# Editing a minibinder against a YtkA-like domain-containing protein

The target was a YtkA-like domain-containing protein from Bacillales.

Target sequence: MKKMWLAVATTAVLVAGCSSNSAEPEVPEIVEVEIQTPTEVPLAPLTLEARVTQAGKELEDAHVQFEFWQSGLRDEGYMLDGEYQGDGIYQVKVEPEQDGIYYMFAHTTASGMHVMPKQEIKIGEPTMDEVIPEGPNDNNDMR

Starting binder sequence: QNFDEDGEVYVERDEDGYYAEVKYGDNTYIFTSPAEDYDRFIKRYEGFRDILDEEFFERALELIERLR

All structures and changes in binding described here were predicted, not measured.

## 1. I30L/R44Q

The predicted outcome of I30L/R44Q for engagement of the target was a large loss. In the starting design, binder I30 on strand 3 formed a backbone hydrogen bond with target H114. R44 on helix 1 lay against target V27, P28 and M113 and hydrogen-bonded to the S111 backbone. The shorter, neutral glutamine may have been unable to replace it, but the candidate could not be placed reliably, and neither edit was isolated.

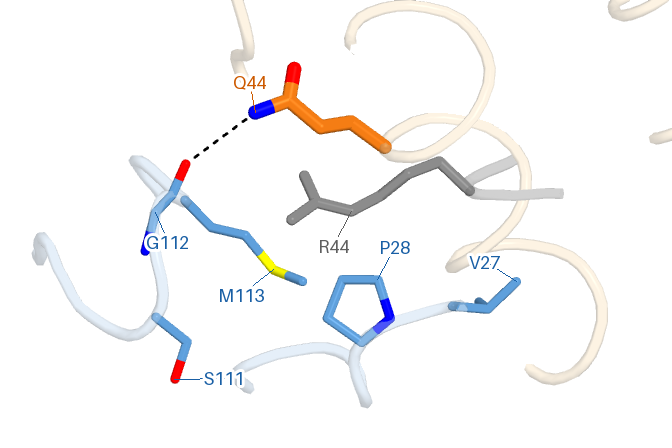
R44Q beside target V27, P28 and S111–M113, with the old side chain gray, the new one orange and target residues blue. These views use one predicted model apiece and draw its polar contacts as dashes; the text follows the consensus of the predictions, so the two can differ.

## 2. T28M/G47H

Judged against the incumbent, still the starting design, T28M/G47H diminished predicted binding. On strand 3, M28 kept threonine's backbone bond and packing with target M116. On helix 1, where glycine had only grazed target I30, H47 bonded to the target's V27 and P28 backbones and contacted its V27, E29 and I30. However, the binder shifted and R44 lost its packing against target P28 and M113, which may have offset the gains.

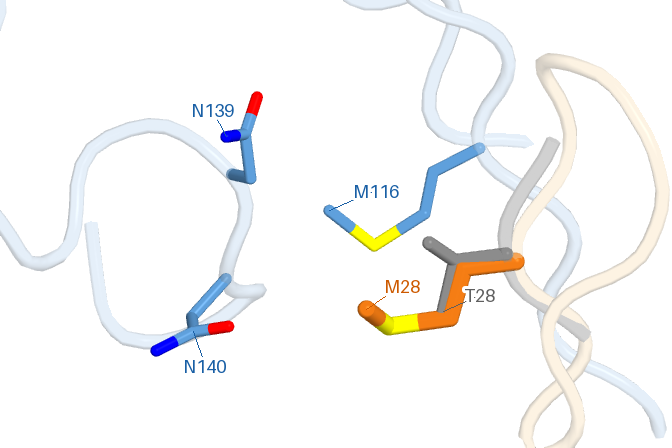
T28M with target M116, N139 and N140.

## 3. K43R/R44E

Modeling suggested that, upon K43R/R44E, the binder lost much of its affinity. K43 on helix 1 had formed a salt bridge with target E24 and rested against target P25 and V27. Arginine preserved that positive charge, whereas R44E placed a negative one near an acidic target loop. Repulsion was a plausible cause, although no dependable bound structure emerged to support it.

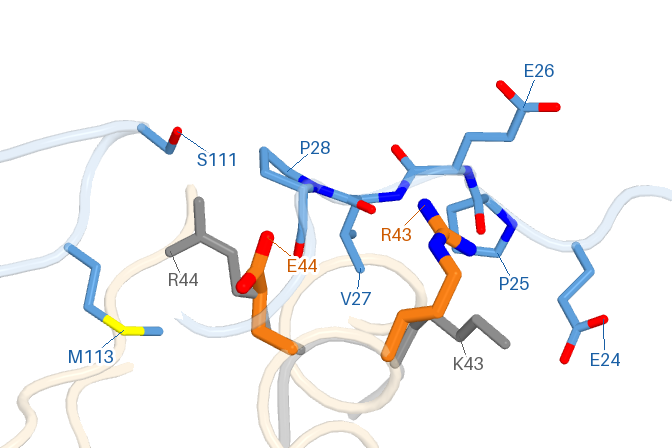
K43R/R44E laid onto the incumbent's pose, with target E24–P28, S111 and M113.

## 4. E21L/R40K

The computed result of E21L/R40K was a severe loss of binding. R40 on helix 1 had contacted target P25 and V27 and bonded to the target's E26 backbone, while E21 on strand 2 had no persistent target partner. The candidate's placement was uncertain, so the cause remained unresolved. The starting design stayed the incumbent.

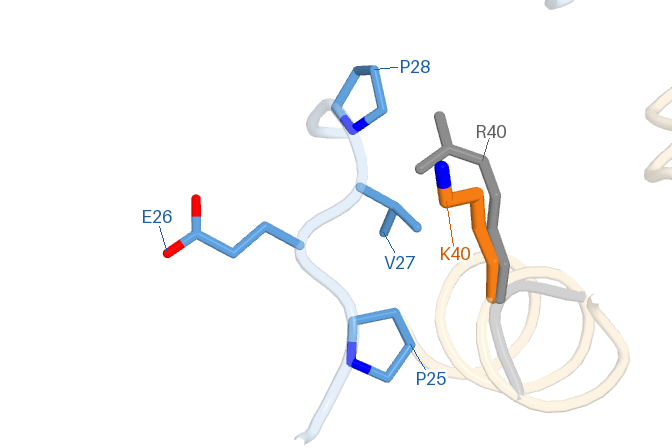
R40K laid onto the incumbent's pose, with target P25–P28.

## 5. E8S/G47R

Relative to the incumbent, E8S/G47R conferred improved predicted binding. Replacing glycine on helix 1, R47 hydrogen-bonded to the target's V27 and P28 backbones, packed against its V27, E29 and I30, and formed a salt bridge with E29. H47 had made similar contacts without the salt bridge, suggesting that a long, positive side chain suited this acidic loop better.

Position 8 on strand 1 made no lasting contact before or after, so G47R was the likelier contributor, though it was not tested alone. The binder shifted, loosening N27 from target P117 and R44 from target M113. This candidate became the incumbent.

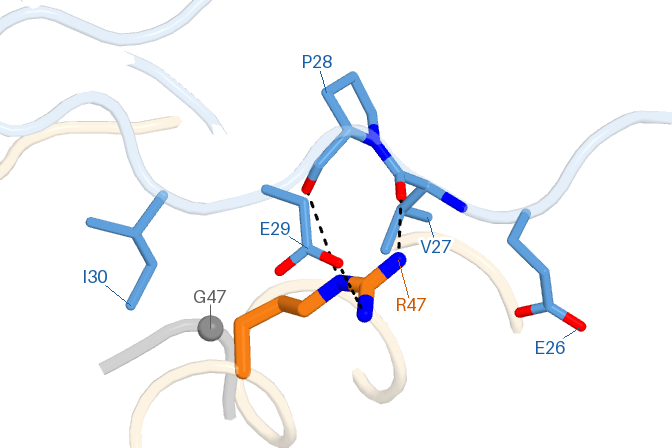
G47R with target E26–I30.

## 6. N27T/R40V

Modeling suggested that the binder gained affinity upon N27T/R40V. N27 on strand 3 had only brushed target V33, M116 and P117; in the adjusted pose, T27 packed against P117. Threonine's β-branched side chain favors strands and offers a methyl group to the proline ring, which may have helped. On helix 1, R40 had retained only its packing against target V27, and valine reduced this to a marginal contact. The two effects were not separated, and both edits were carried forward.

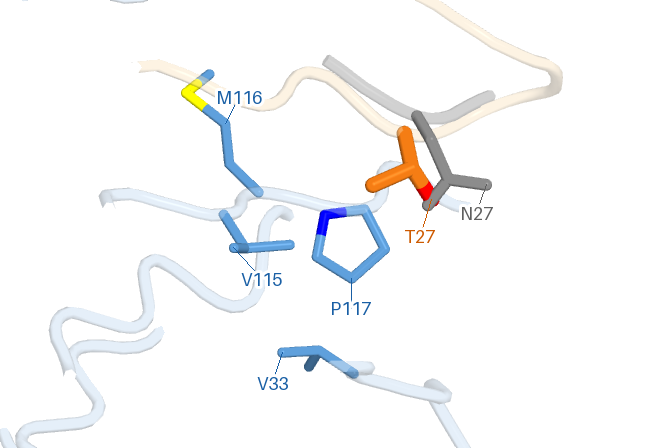
N27T with target V33 and V115–P117.

## 7. Y45F/I64V

The predicted outcome of Y45F/I64V for target engagement was essentially no change. Neither position, on helices 1 and 2 respectively, contacted the target consistently. As the binder moved, T32 gained hydrogen bonds to the target's G112 and M113 backbones. In apparent exchange, binder I30 left target D141, and R44 and R47 lost their bonds to target S111 and P28, respectively. The incumbent was kept.

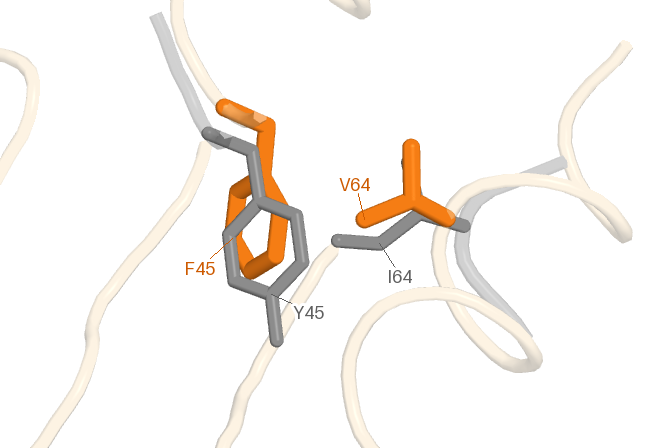
Y45F/I64V with the old binder laid onto the new pose and no target residue near enough to draw.

## 8. D16N/K43L

Judged against the incumbent, D16N/K43L conferred no appreciable change in modeled binding. L43 gave up lysine's salt bridge with target E24 and its bond to the target's P25 backbone, but packed against both P25 and V27. Nonpolar contact may have compensated for the polar losses. Binder loop position 16 had no stable target contact in either form.

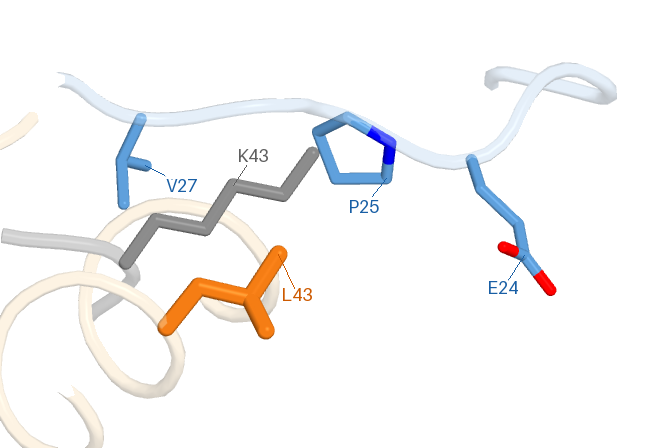
K43L with target E24, P25 and V27.

## 9. F56Y/R66Q

Modeling suggested that, upon F56Y/R66Q, the binder roughly retained its affinity. On helix 2, F56 had rested against target L6, a contact the more polar tyrosine did not maintain. Position 66 had no regular partner on the target before or after. The L6 contact therefore appeared to contribute little.

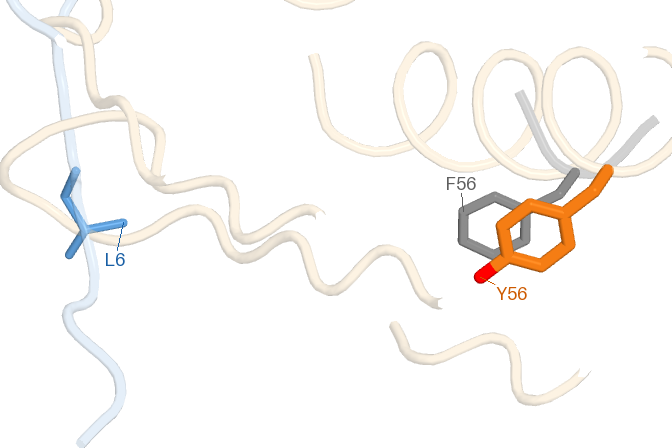
F56Y with target L6.

## 10. R13L/T27L

The computed outcome of R13L/T27L was a large loss of binding. R13 on strand 1 had skimmed target A9, T11 and V13, and leucine lost these light contacts. L27 still met target P117, but the binder shifted and F48 came away from target M113. The bulkier leucine, lacking threonine's β-branch, may have altered the seating of strand 3, although an effect of R13L could not be excluded.

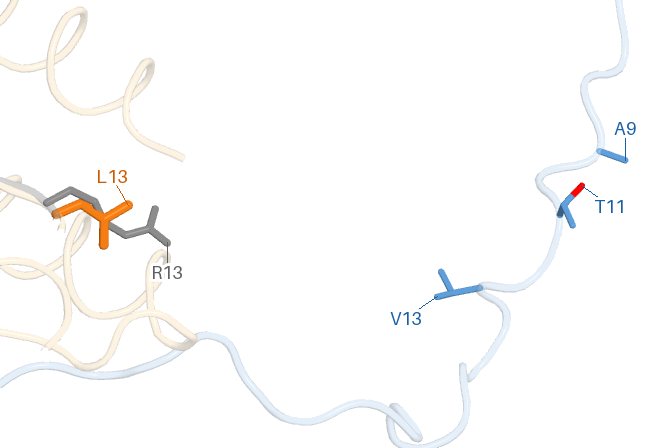
R13L with target A9, T11 and V13.

## 11. R13Q/K23Y

Compared with the incumbent, R13Q/K23Y left predicted binding about the same. Q13 lost arginine's light contacts, and Y23 on strand 2 lost lysine's bond to the target's N139 backbone. T32 engaged target G112, while the contacts of binder I30, R44 and R47 lost in candidate 7 disappeared again. Arginine thus seemed dispensable at position 13, suggesting that candidate 10 suffered from one or both of its new leucines.

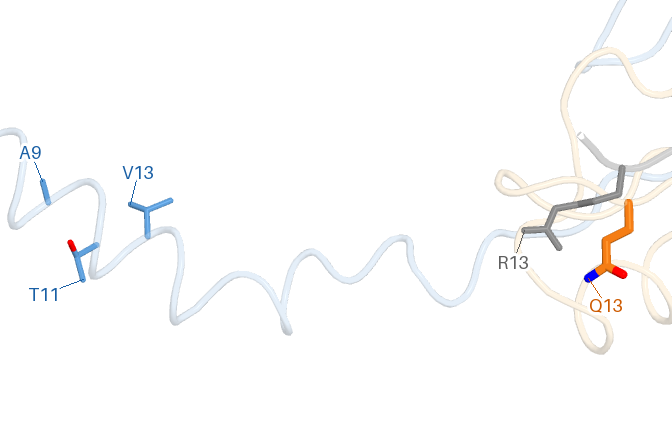
R13Q with target A9, T11 and V13.

## 12. I51V/R66E

Modeling indicated that the binder kept similar affinity upon I51V/R66E. I51 on helix 1 had packed against target I30, which valine, one carbon smaller, scarcely reached. Position 66 still formed no sustained contact after its charge reversal. Close packing at position 51 appeared unnecessary.

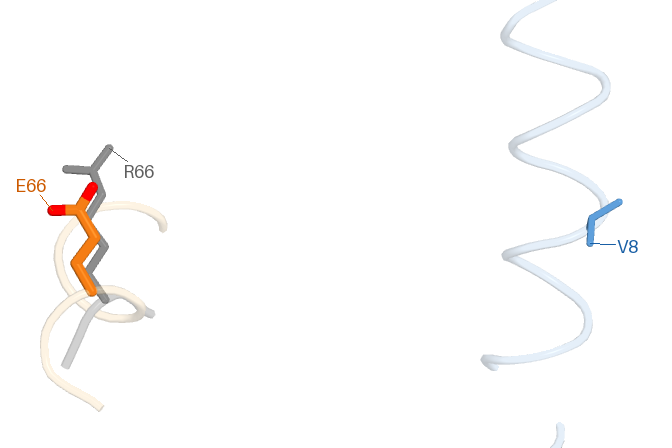
R66E with target V8.

## 13. K23T/K43L

The predicted effect of K23T/K43L on target engagement was negligible. T23 lost the hydrogen bond to target N139, and L43 again exchanged lysine's polar interactions for packing against target P25 and V27. As in candidates 8 and 11, neither lysine seemed essential.

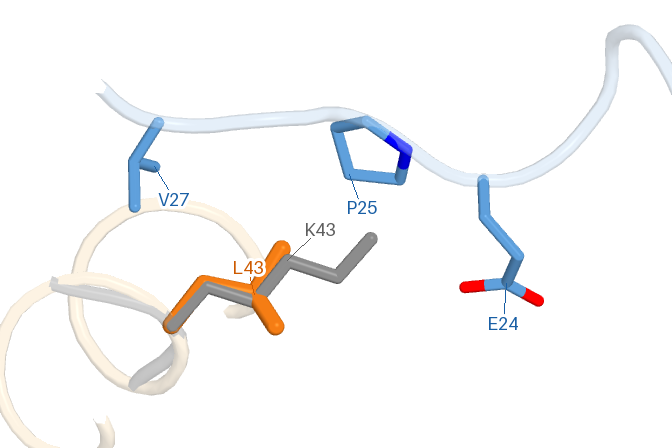
K43L with target E24, P25 and V27.

## 14. L67F/R68L

Judged against the incumbent, L67F/R68L conferred no clear change in computed binding. At the binder's C-terminus, L67 had contacted target V8, and R68 had lightly touched target V13 and V15. Neither replacement held a target contact, suggesting that this end of the binder contributed little.

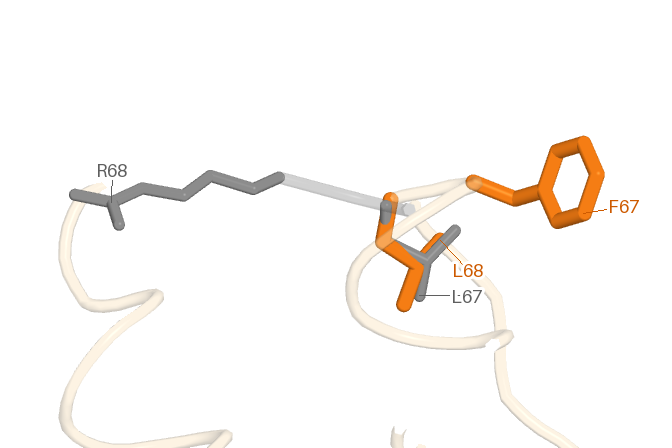
L67F/R68L with the old binder laid onto the new pose and no target residue near enough to draw.

## 15. E12Q/I51H

Modeling suggested that affinity was broadly retained upon E12Q/I51H. Position 12 on strand 1 merely traded a glancing contact with target K3 for one with target K2. H51 gave up packing against target I30 but hydrogen-bonded to target E32, as did binder Y29 in the shifted pose. These polar gains may have balanced the lost hydrophobic contact.

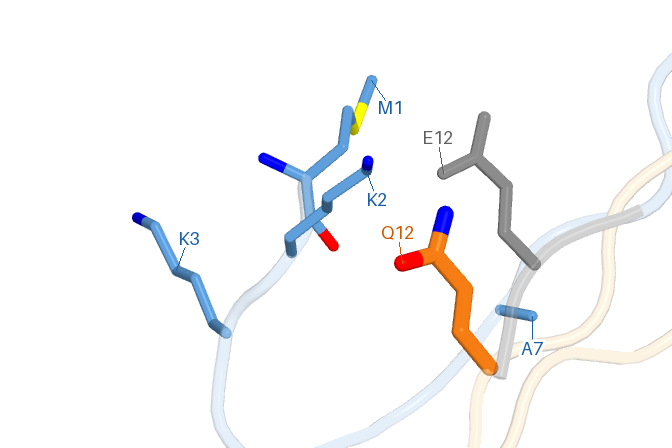
E12Q with target M1–K3 and A7.

## 16. D26T/L63F

The expected outcome of D26T/L63F for binding was little or no change. In the loop preceding strand 3, T26 preserved the backbone pairing with target K118 and added another bond to that backbone. On helix 2, L63 had packed against target L6 and V8, whereas phenylalanine only grazed L6. The effects may have been individually small or may have canceled.

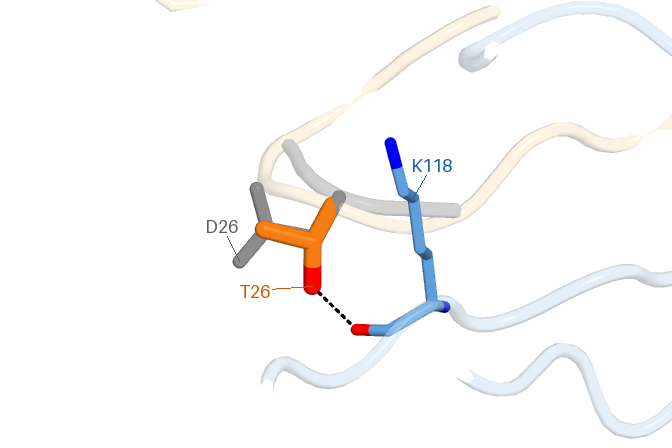
D26T with target K118.

## 17. T27N/R47G

Relative to the incumbent, T27N/R47G sharply diminished predicted binding. Both edits restored starting residues. N27 lost close packing against target P117, and G47 lost arginine's hydrogen bonds, packing and salt bridge along target V27–I30. Binder I30 also left target D141. New contacts from Y29 to target E32, and from D39 and V40 to target P25, evidently did not compensate. The result supported the importance of T27 and R47 together without apportioning it.

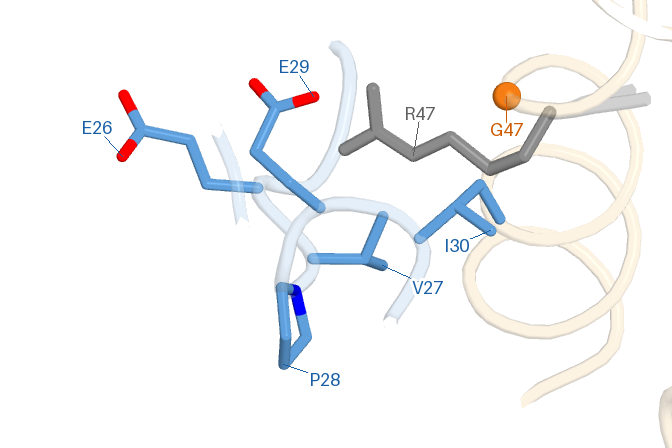
R47G with target E26–I30.

## 18. K43M/R66Q

Modeling suggested that, upon K43M/R66Q, the binder's affinity stayed about level. M43 lay along target E24, P25 and V27 without lysine's salt bridge or hydrogen bond, and position 66 remained unengaged. As with leucine, an extended nonpolar surface appeared sufficient at position 43.

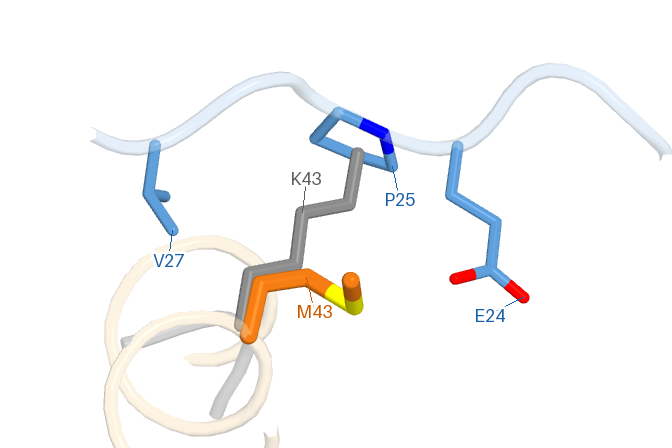
K43M with target E24, P25 and V27.

## Final design and target preferences

The best design was candidate 6, which carried E8S/N27T/R40V/G47R. It was predicted to bind far better than the starting design, with a confidently modeled interface.

Final binder sequence: QNFDEDGSVYVERDEDGYYAEVKYGDTTYIFTSPAEDYDVFIKRYERFRDILDEEFFERALELIERLR

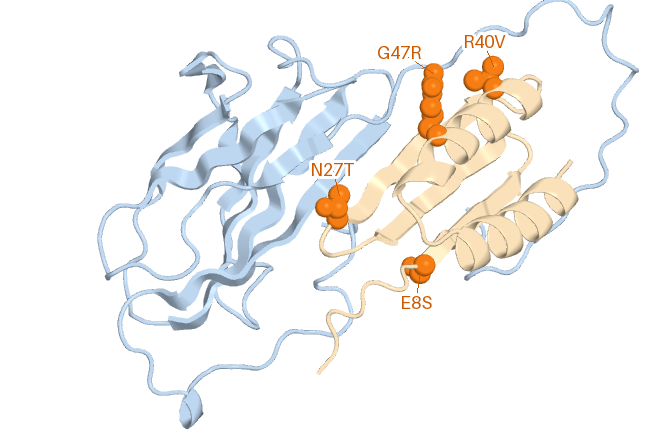
The final complex, with the target pale blue, the binder pale orange and side chains differing from the start as orange spheres.

The predictions favored a binder that paired with the target's strand, through backbone bonds from binder positions 26, 28 and 30 to target K118, M116 and H114. The binder's aromatic Y29, F31 and F48, which were never edited, covered a hydrophobic patch formed by target I30, M113 and V115. The preferred designs combined a compact, β-branched threonine at position 27, against target P117, with arginine at position 47, reaching the target's V27–P28 backbone and E29. They also kept R44 beside target V27 and S111.

Binder position 43 accepted lysine, leucine or methionine, and the substitutions at positions 23, 26 and 51 and along helix 2 made little predicted difference. The models disfavored candidates containing glutamine or glutamate at 44, leucine at 27, or the joint return to N27 and G47, as well as T28M/G47H and E21L/R40K. Because every candidate carried two edits, these preferences were firmer for the pairs than for any single residue.